How can a small protein grip a site that mixes an exposed strand, greasy helical side chains and charged loops? It must offer partners to polar groups while covering nonpolar ones. Here the target is a methyltransferase FkbM domain-containing protein, and the binder is a 64-residue minibinder.

Target sequence: MPHPEDNLPHNPDFKPFNSYSQDGEDMLLRSLLAEGQSDQPDYKGFFIDIGAHHPFRFSNTAYFYEAGWQGINIEPTPSAIKLFHHYRDRDINLAIGIGAHREKRTLYCFEDSALNSFDEQVAESYNAPIIETAEVDIFPLAQILDEHLSAGPAIDFMNIDVAGLDLQLLESNNWDKYRPKFVLVEDVDSVAGKVDASEVHSFLNSRGYELVYKTLRTLIYKAK

Starting binder: MRLSADEGVNVVVVAPARPDEDVEEKAREIERELRREYPDLMKRVREINVYEVNGRYHVNLVRL

Backbone model:
């Protein structure tokens, strides 16, 4: 006896994927990367995730990690980086911050880690308790990449989600040496309509990057 | 149950795009078919976003 559902059409043109990203950025990246390289099933790429937050919740890298890719995850929150050590042991997982200069700063942590901040005044402005503080070493991005990567590495994409520090982070990279094929930046204000006024947009354009996609929260740039 | 990753996973449906299609009508067609074929999944969908890349629609099923 057939199930009642056996008579429903299946559309073979629809191809579903599990996505770990908030707005499908991992699937967009998958399509964009296939366009610009030999699309082989055993290709294992490399990513850099700055402000990585969680190994699989709202992650632009988890899909690729499960496909055998590896990368560098930079996440200063102590409880978060412990999850990366557990679930992402193939990656390089660094409990640091990125900034213009080497320094130490206090990270103010909340139950909702999206509120975490290096700015004491900002952290105290939330109507939520600080549950933890951590002393975090801050480094320029170029210095960290020099320590972990060989000269001229292939970097498939770099994801940046560091709430208000994106330009300082971008300026601290050596773009002649470390040049990802794609750069993703979370920038809700620019996505909402004012991209060409953004300092991040101007900086990436000046480094030979072209905006190729906007999602609800994320700008995706491609190296020319 | 499964792993927390399975619980936090969104679904993206990739479908071919044609030059003469109304994108919004195609998105509604995809939504109707998904609600029919995957009713339990669609109960948890908060938002549907459609992006076009490389001649394909990416229909992002955003859940809460």
């Amino acid at each position: 006896m057939p199930h009642p559902e056996d008579n429903l059409p299946h559309n073979p043109d629809f191809k579903p994927f599990n996505s770990y990203s908030q707005d499908g950025e991992d699937m967009l990246l998958r399509s964009l990367l296939a366009e610009g390289q030999s699309d082989q099933p055993d290709y294992k790429g490399f990513f850099i995730d700055i402000g990585a937050h969680h190994p699989f919740r709202f992650s632009n890298t988890a899909y690729f990690y499960e496909a055998g890719w590896q990368g560098i995850n930079i996440e200063p929150t102590p409880s978060a980086i412990k999850l990366f050590h557990h679930y992402r042991d193939r990656d390089i997982n660094l409990a640091i911050g990125i900034g213009a200069h080497r320094e130490k700063r206090t990270l103010y942590c909340f139950e909702d880690s999206a509120l975490n901040s290096f700015d004491e005044q900002v952290a105290e402005s939330y109507n939520a308790p600080i549950i933890e503080t951590a002393e975090v070493d801050i480094f320029p991005l170029a210095q960290i990449l020099d320590e972990h990567l060989s000269a001229g590495p292939a970097i498939d994409f770099m994801n940046i989600d560091v709430a208000g520090l994106d330009l300082q982070l971008l300026e601290s990279n050596n773009w002649d040496k470390y040049r990802p094929k794609f750069v993703l930046v979370e920038d809700v204000d620019s996505v909402a309509g004012k991209v060409d006024a953004s300092e991040v947009h101007s900086f990436l354009n000046s480094r030979g990057y072209e905006l190729v996609y906007k999602t609800l929260r994320t700008l995706i740039y491609k190296a020319k | 149950m499964r792993l927390s990753a399975d619980e936090g996973v969104n679904v993206v449906v990739v479908a071919p795009a044609r030059p003469d299609e109304d994108v919004e009508e195609k998105a509604r067609e995809i939504e109707r078919e998904l609600r029919r074929e995957y009713p339990d999944l669609m109960k948890r969908v908060r938002e549907i976003n459609v992006y076009e890349v490389n001649g394909r629609y990416h229909v992002n099923l955003v859940r809460l």

All structures and binding outcomes here come from computation, not measurement. Each mutant is compared with the template, the best design up to that point. Residues are the binder's unless marked as the target's.

## Positions 51 and 58

Q: In p.Tyr51Phe+p.His58Tyr, two strand residues change. Tyr51 touches target Leu28 and Thr215 and hydrogen-bonds to the target's Leu216 backbone; His58 touches target Met27 and Leu28 and hydrogen-bonds to target Ser31. Do we lose affinity?

A: Yes, predicted affinity falls. No reliable bound structure emerges. Either hydrogen bond may be missed, but the changes cannot be separated.

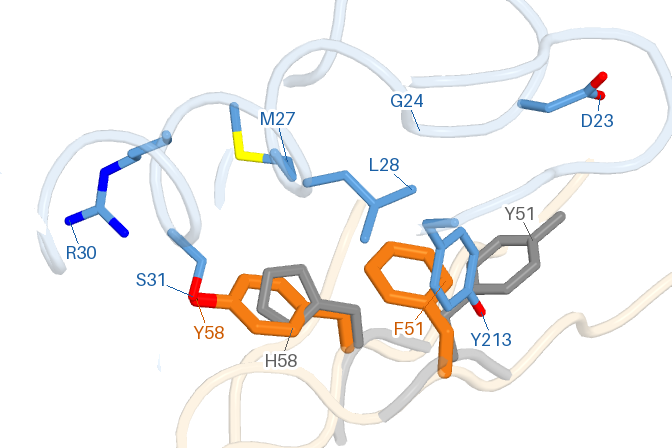
The p.Tyr51Phe+p.His58Tyr changes near target Met27, Leu28 and Ser31, with old side chains gray, new ones orange and target residues blue. Throughout, dashed lines are the polar contacts of just the one model drawn; the description keeps to bonds found in a majority of the models.

## Positions 30 and 60

Q: The changes p.Ile30Arg+p.Asn60Lys replace a helix residue touching target Phe14 and a strand residue touching target Asp23. Do they raise binding?

A: They don't; they lower predicted binding sharply. The binder's placement is uncertain, though a charge probably suits the phenyl ring's surroundings less than isoleucine does.

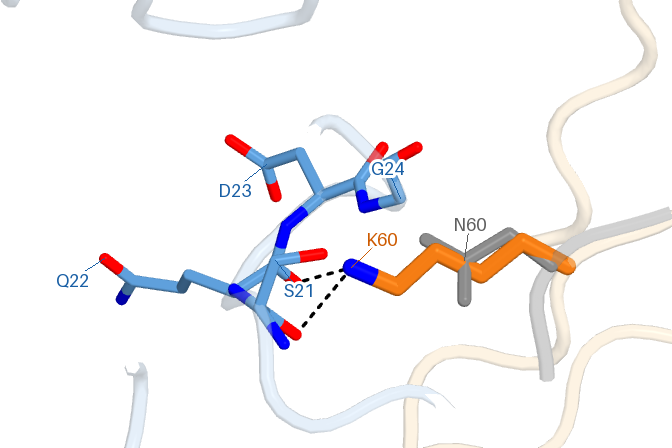
The p.Asn60Lys change near target Gln22 and Asp23.

## Positions 10 and 16

Q: With p.Asn10Tyr+p.Pro16Tyr, the first strand changes where Asn10 pairs backbones with target Ser19 and Pro16 meets target Asp13. Is affinity gained or lost?

A: Much of the predicted affinity is lost, and no trustworthy complex forms. Bulky rings might disturb the strand pairing.

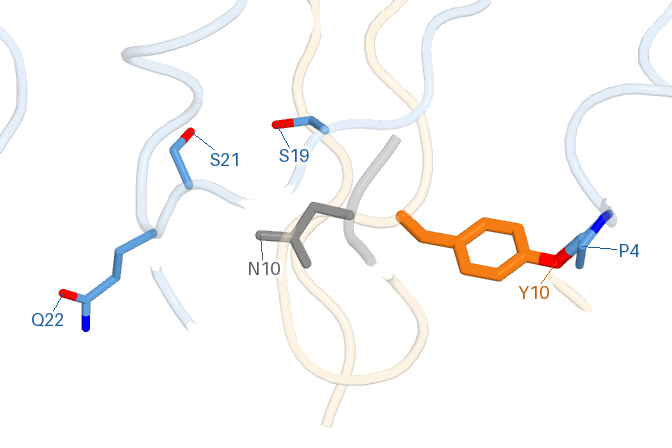
The p.Asn10Tyr change near target Ser19 and Ser21.

## Positions 12 and 54

Q: Consider p.Val12Arg+p.Asn54Gly. Strand residue Val12 pairs with target Phe17 and touches target Met27; loop residue Asn54 hydrogen-bonds to the target's Ser31 backbone. Does this mutant hold on more tightly?

A: Seemingly not; its modelled grip loosens greatly, with no dependable placement. Arginine may crowd valine's space, and glycine has no side chain to hydrogen-bond with.

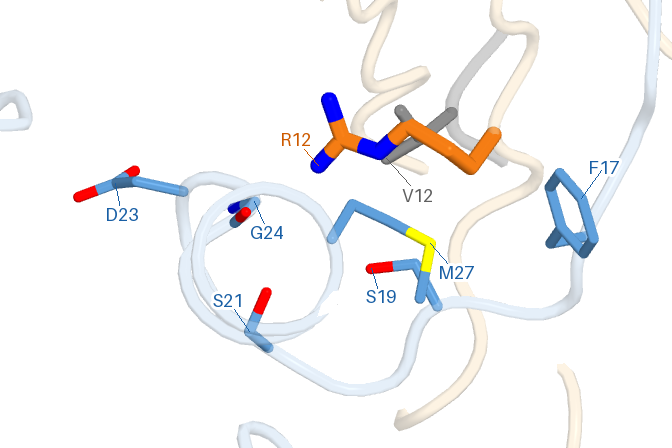
The p.Val12Arg change near target Phe17 and Met27.

## Positions 33 and 37

Q: On the helix, p.Glu33Trp+p.Glu37Gln replaces Glu33, which rests on target Phe14, and Glu37, which grazes target Pro9 and Asn11. Is the result a stronger or weaker binder?

A: Stronger, by prediction, and it becomes the template. Trp33 covers target Asn11 and Phe14, Lys26 and Glu29 also reach that phenylalanine, and Gln37 only brushes target Pro9. The broad indole plausibly buries more surface, though neither change is tested alone.

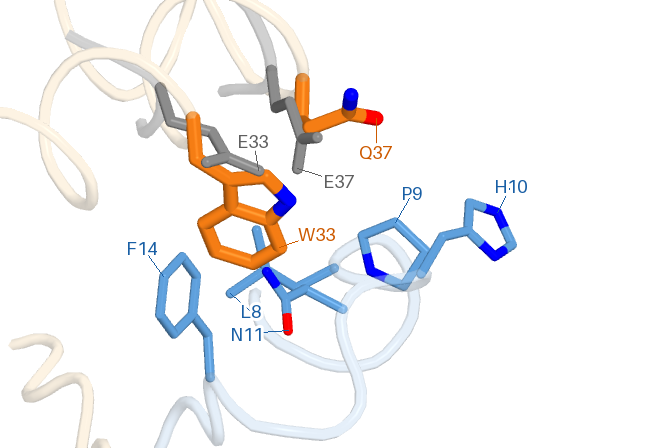
The p.Glu33Trp+p.Glu37Gln changes near target Pro9, Asn11 and Phe14.

## Position 7

Q: If we make p.Glu7Pro, replacing a loop residue salt-bridged to target Arg57, do we lose affinity?

A: No, we gain predicted affinity, and the change is carried forward. Pro7 has no lasting target contact, while Arg36 now meets target Leu8. Proline may stiffen the loop in a useful shape.

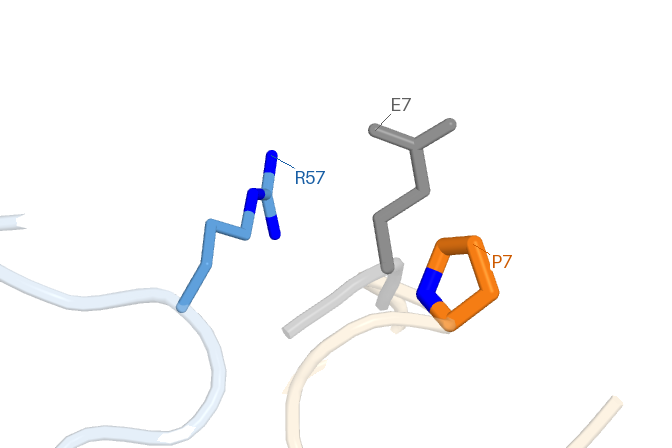
The p.Glu7Pro change near target Arg57.

## Position 4

Q: Say whether p.Ser4Pro, at a loop residue whose backbone hydrogen-bonds to target Asn18, raises binding.

A: It doesn't; it lowers computed binding. Pro4 merely skims target Asn18, Arg2 loses its own bond there, and Leu3 leaves target Pro16. Proline's rigid ring and missing amide hydrogen probably unsettle this segment.

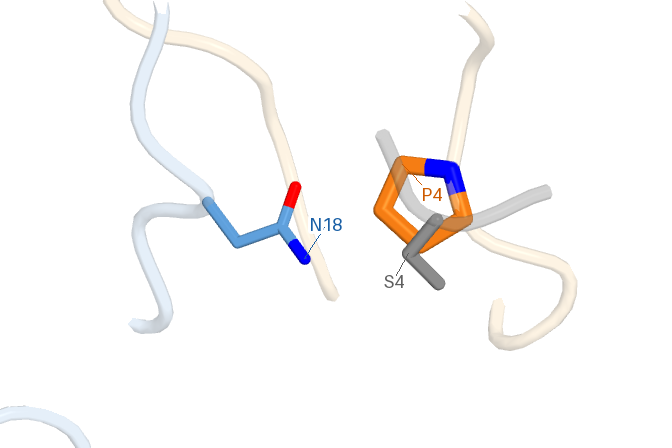
The p.Ser4Pro change near target Asn18.

## Positions 6 and 9

Q: In the same loop, p.Asp6Glu+p.Val9Glu alters Asp6, which has no steady target partner, and Val9, which lies against target Asn18 and Tyr20. Does the mutant gain or lose affinity?

A: It loses predicted affinity. Glu6 stays unengaged and Glu9 scarcely reaches target Ser19, suggesting that valine's nonpolar contact is missed.

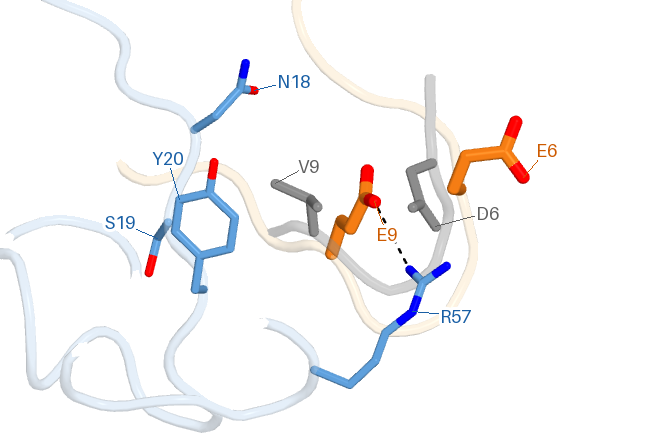
The p.Asp6Glu+p.Val9Glu changes near target Asn18, Tyr20 and Arg57.

## Position 13

Q: The change p.Val13Ala trims a first-strand residue touching target Phe14 and Pro16. Does the mutant hold on more tightly?

A: Seemingly yes, as modelled, and it becomes the template. Ala13 still touches target Phe14, although Lys26 and Glu29 leave that ring. Arg18 and Lys26 form salt bridges with target Asp13, and Trp33 trades contact with target Pro16 for a hydrogen bond to the target's Pro9 backbone. A smaller side chain may let the target's loop settle differently.

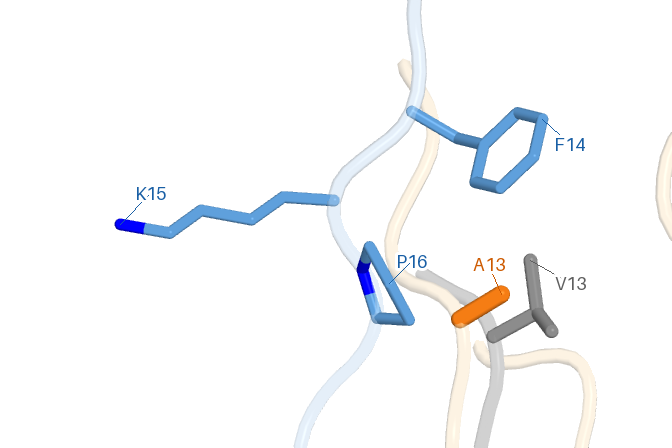
The p.Val13Ala change near target Phe14 and Pro16.

## Position 12

Q: Next door, p.Val12Ala shortens a residue that pairs with target Phe17 and touches target Ser19 and Met27. Would you call the result stronger or weaker?

A: Far weaker, by prediction. Ala12 keeps the backbone bond and target Met27 but no longer reaches target Ser19, so it probably underfills the space.

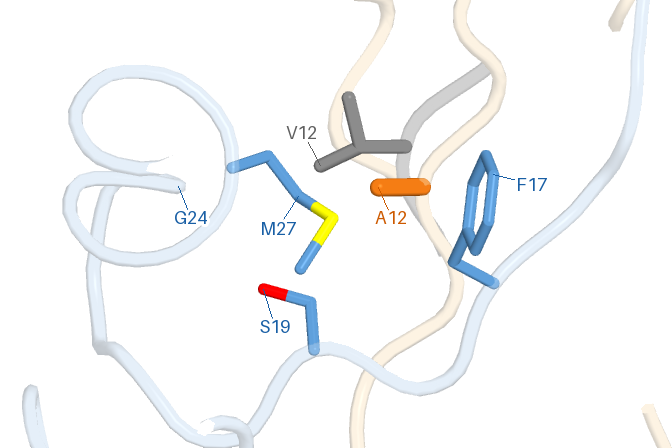
The p.Val12Ala change near target Phe17, Ser19 and Met27.

## Positions 30 and 58

Q: Take p.Ile30Leu+p.His58Phe, with Ile30 against target Phe14 and His58 against target Met27 and Leu28, hydrogen-bonded to target Ser31. Do we lose affinity?

A: Yes, computed affinity falls steeply. Both residues keep their neighbors, but Phe58 cannot make the hydrogen bond, and the Asp6 and Lys26 salt bridges disappear. Histidine's polarity may matter, though leucine's shape could also contribute.

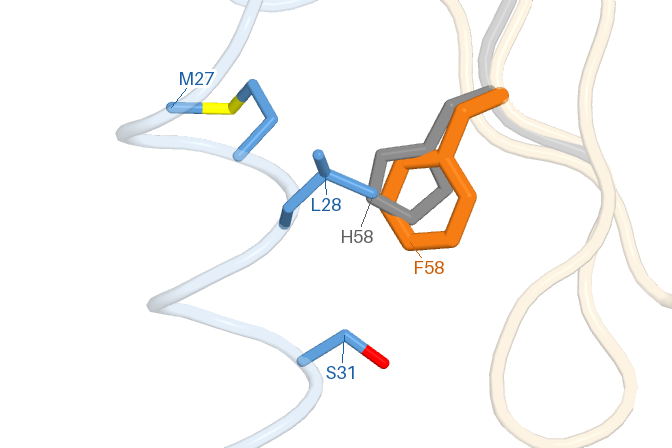
The p.His58Phe change near target Met27, Leu28 and Ser31.

## Position 12 again

Q: Say whether p.Val12Leu, enlarging the side chain that meets target Ser19 and Met27, raises binding.

A: It doesn't; predicted binding drops greatly. Leu12 retains the strand pairing and target Met27 but loses target Ser19, and His58 parts from target Leu28. Since alanine also fares badly, valine's compact, beta-branched shape seems important.

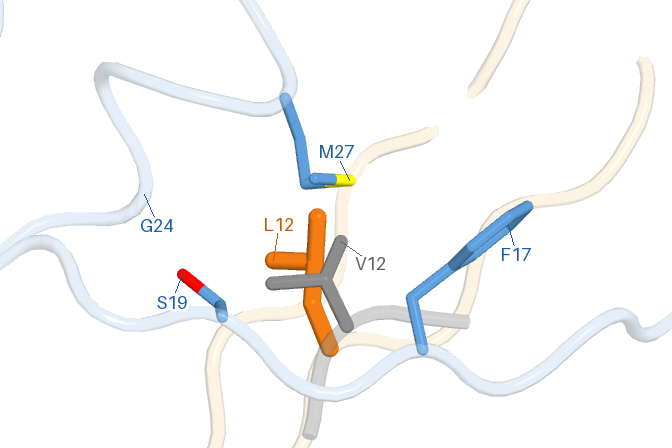
The p.Val12Leu change near target Phe17, Ser19 and Met27.

## Position 9

Q: With p.Val9Asn, the loop residue against target Asn18 and Tyr20 turns polar. Does it gain or lose affinity relative to the template?

A: It loses a great deal of modelled affinity. Asn9 touches only target Tyr20. Together with the earlier glutamate mutant, this suggests a preference for nonpolar surface here.

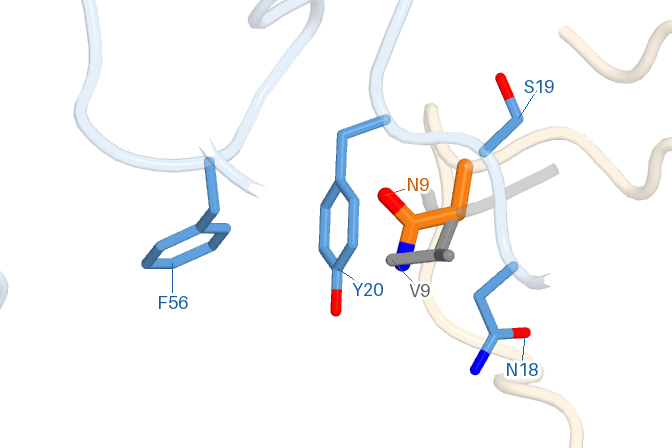
The p.Val9Asn change near target Asn18 and Tyr20.

## Positions 4 and 51

Q: Consider p.Ser4Asn+p.Tyr51Leu. Ser4 bonds through its backbone to target Asn18, and Tyr51 spans target Leu28, Tyr213 and Thr215. Is the hold tighter?

A: Seemingly not; the predicted grip loosens. Asn4 keeps its bond, but Leu51 reaches only target Leu28, and Glu52 loses its backbone bond to target Tyr213. The missing ring is a plausible cause, though it is not isolated.

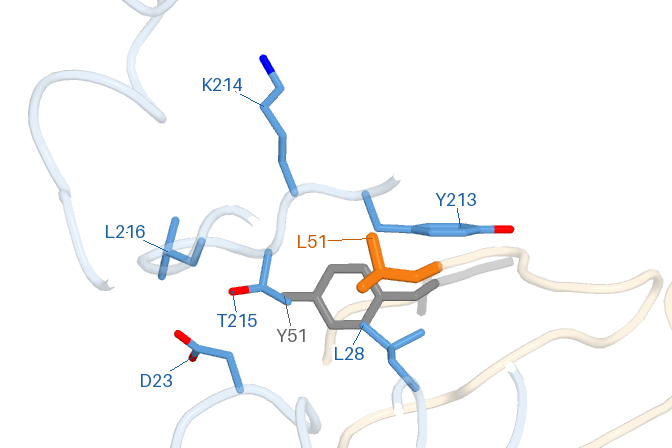
The p.Tyr51Leu change near target Leu28, Tyr213 and Thr215.

## Position 15

Q: If p.Ala15Gly removes a first-strand methyl group resting on target Phe14, is the binder stronger or weaker?

A: Weaker, as computed. Gly15 only brushes target Asp13 and Phe14, and Ala13 leaves that ring, although Lys26 and Tyr57 reach it. Lost packing and a more flexible strand may both contribute.

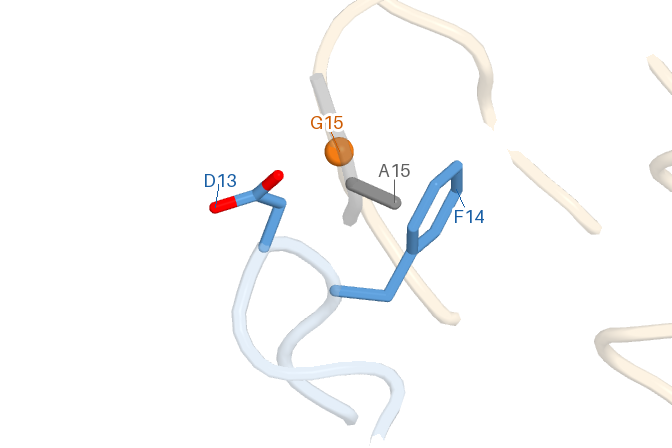
The p.Ala15Gly change near target Asp13 and Phe14.

## Position 6

Q: If we make p.Asp6Glu alone, lengthening a loop residue salt-bridged to target Arg57 in this template, do we lose affinity?

A: No, predicted affinity is roughly kept, and the template stays. Glu6 has no persistent target contact, so the bridge appears dispensable. This points toward position 9 as the cause of the earlier paired loss.

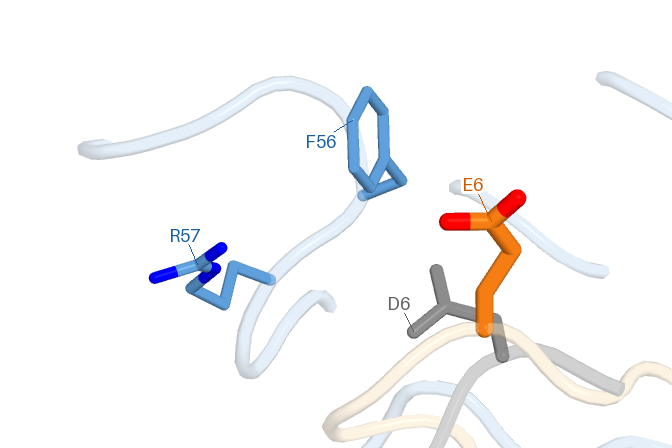
The p.Asp6Glu change near target Phe56 and Arg57.

## Position 52

Q: Say whether p.Glu52Ala, at a second-strand residue whose backbone hydrogen-bonds to target Tyr213, raises binding.

A: It doesn't; it lowers predicted binding severely. Ala52 keeps that bond, yet elsewhere the Asp6 and Arg18 salt bridges and the Trp33 hydrogen bond vanish. The local contacts do not explain this result.

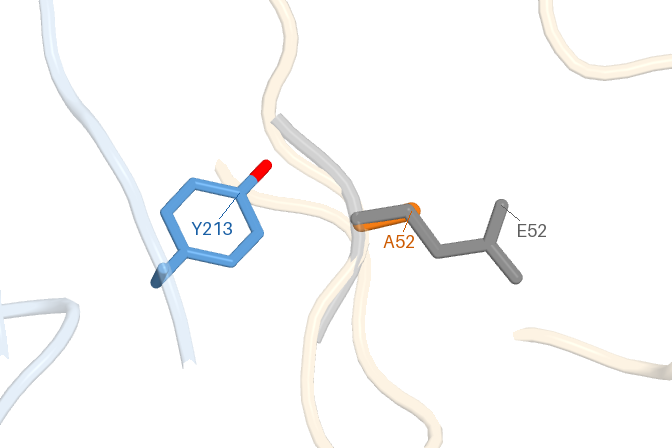
The p.Glu52Ala change near target Tyr213.

## What the predictions favor

The best design carries p.Glu7Pro+p.Val13Ala+p.Glu33Trp+p.Glu37Gln. Its interface is modelled with confidence, and it is predicted to bind far better than the start.

Final binder: MRLSADPGVNVVAVAPARPDEDVEEKAREIERWLRRQYPDLMKRVREINVYEVNGRYHVNLVRL

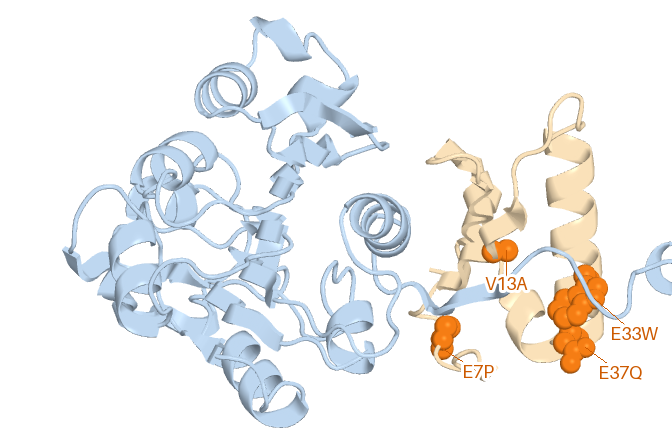
The final complex, with the target pale blue, the binder pale orange and changed side chains as orange spheres.

The predictions favor a strand whose backbone at positions 10, 12 and 14 pairs with target Ser19, Phe17 and Lys15. Side-chain size matters along it, with valine preferred at 12 and alanine at 13 and 15. Those alanines join Ile30, Trp33 and Leu34 in a nonpolar surround for target Phe14, while Arg18 and Lys26 offer positive charge to target Asp13.

Around target Leu28, the favored design has aromatic Tyr51, nonpolar Val53, and His58 hydrogen-bonded to target Ser31. It also keeps Glu52, for unclear reasons. In the opening loop, the predictions favor proline at 7 and valine at 9. They disfavor proline at 4, polar residues at 9, shrinking or enlarging Val12, and glycine at 15. Replacing Ile30, Tyr51 or His58 also looks costly, though that evidence comes only from paired changes.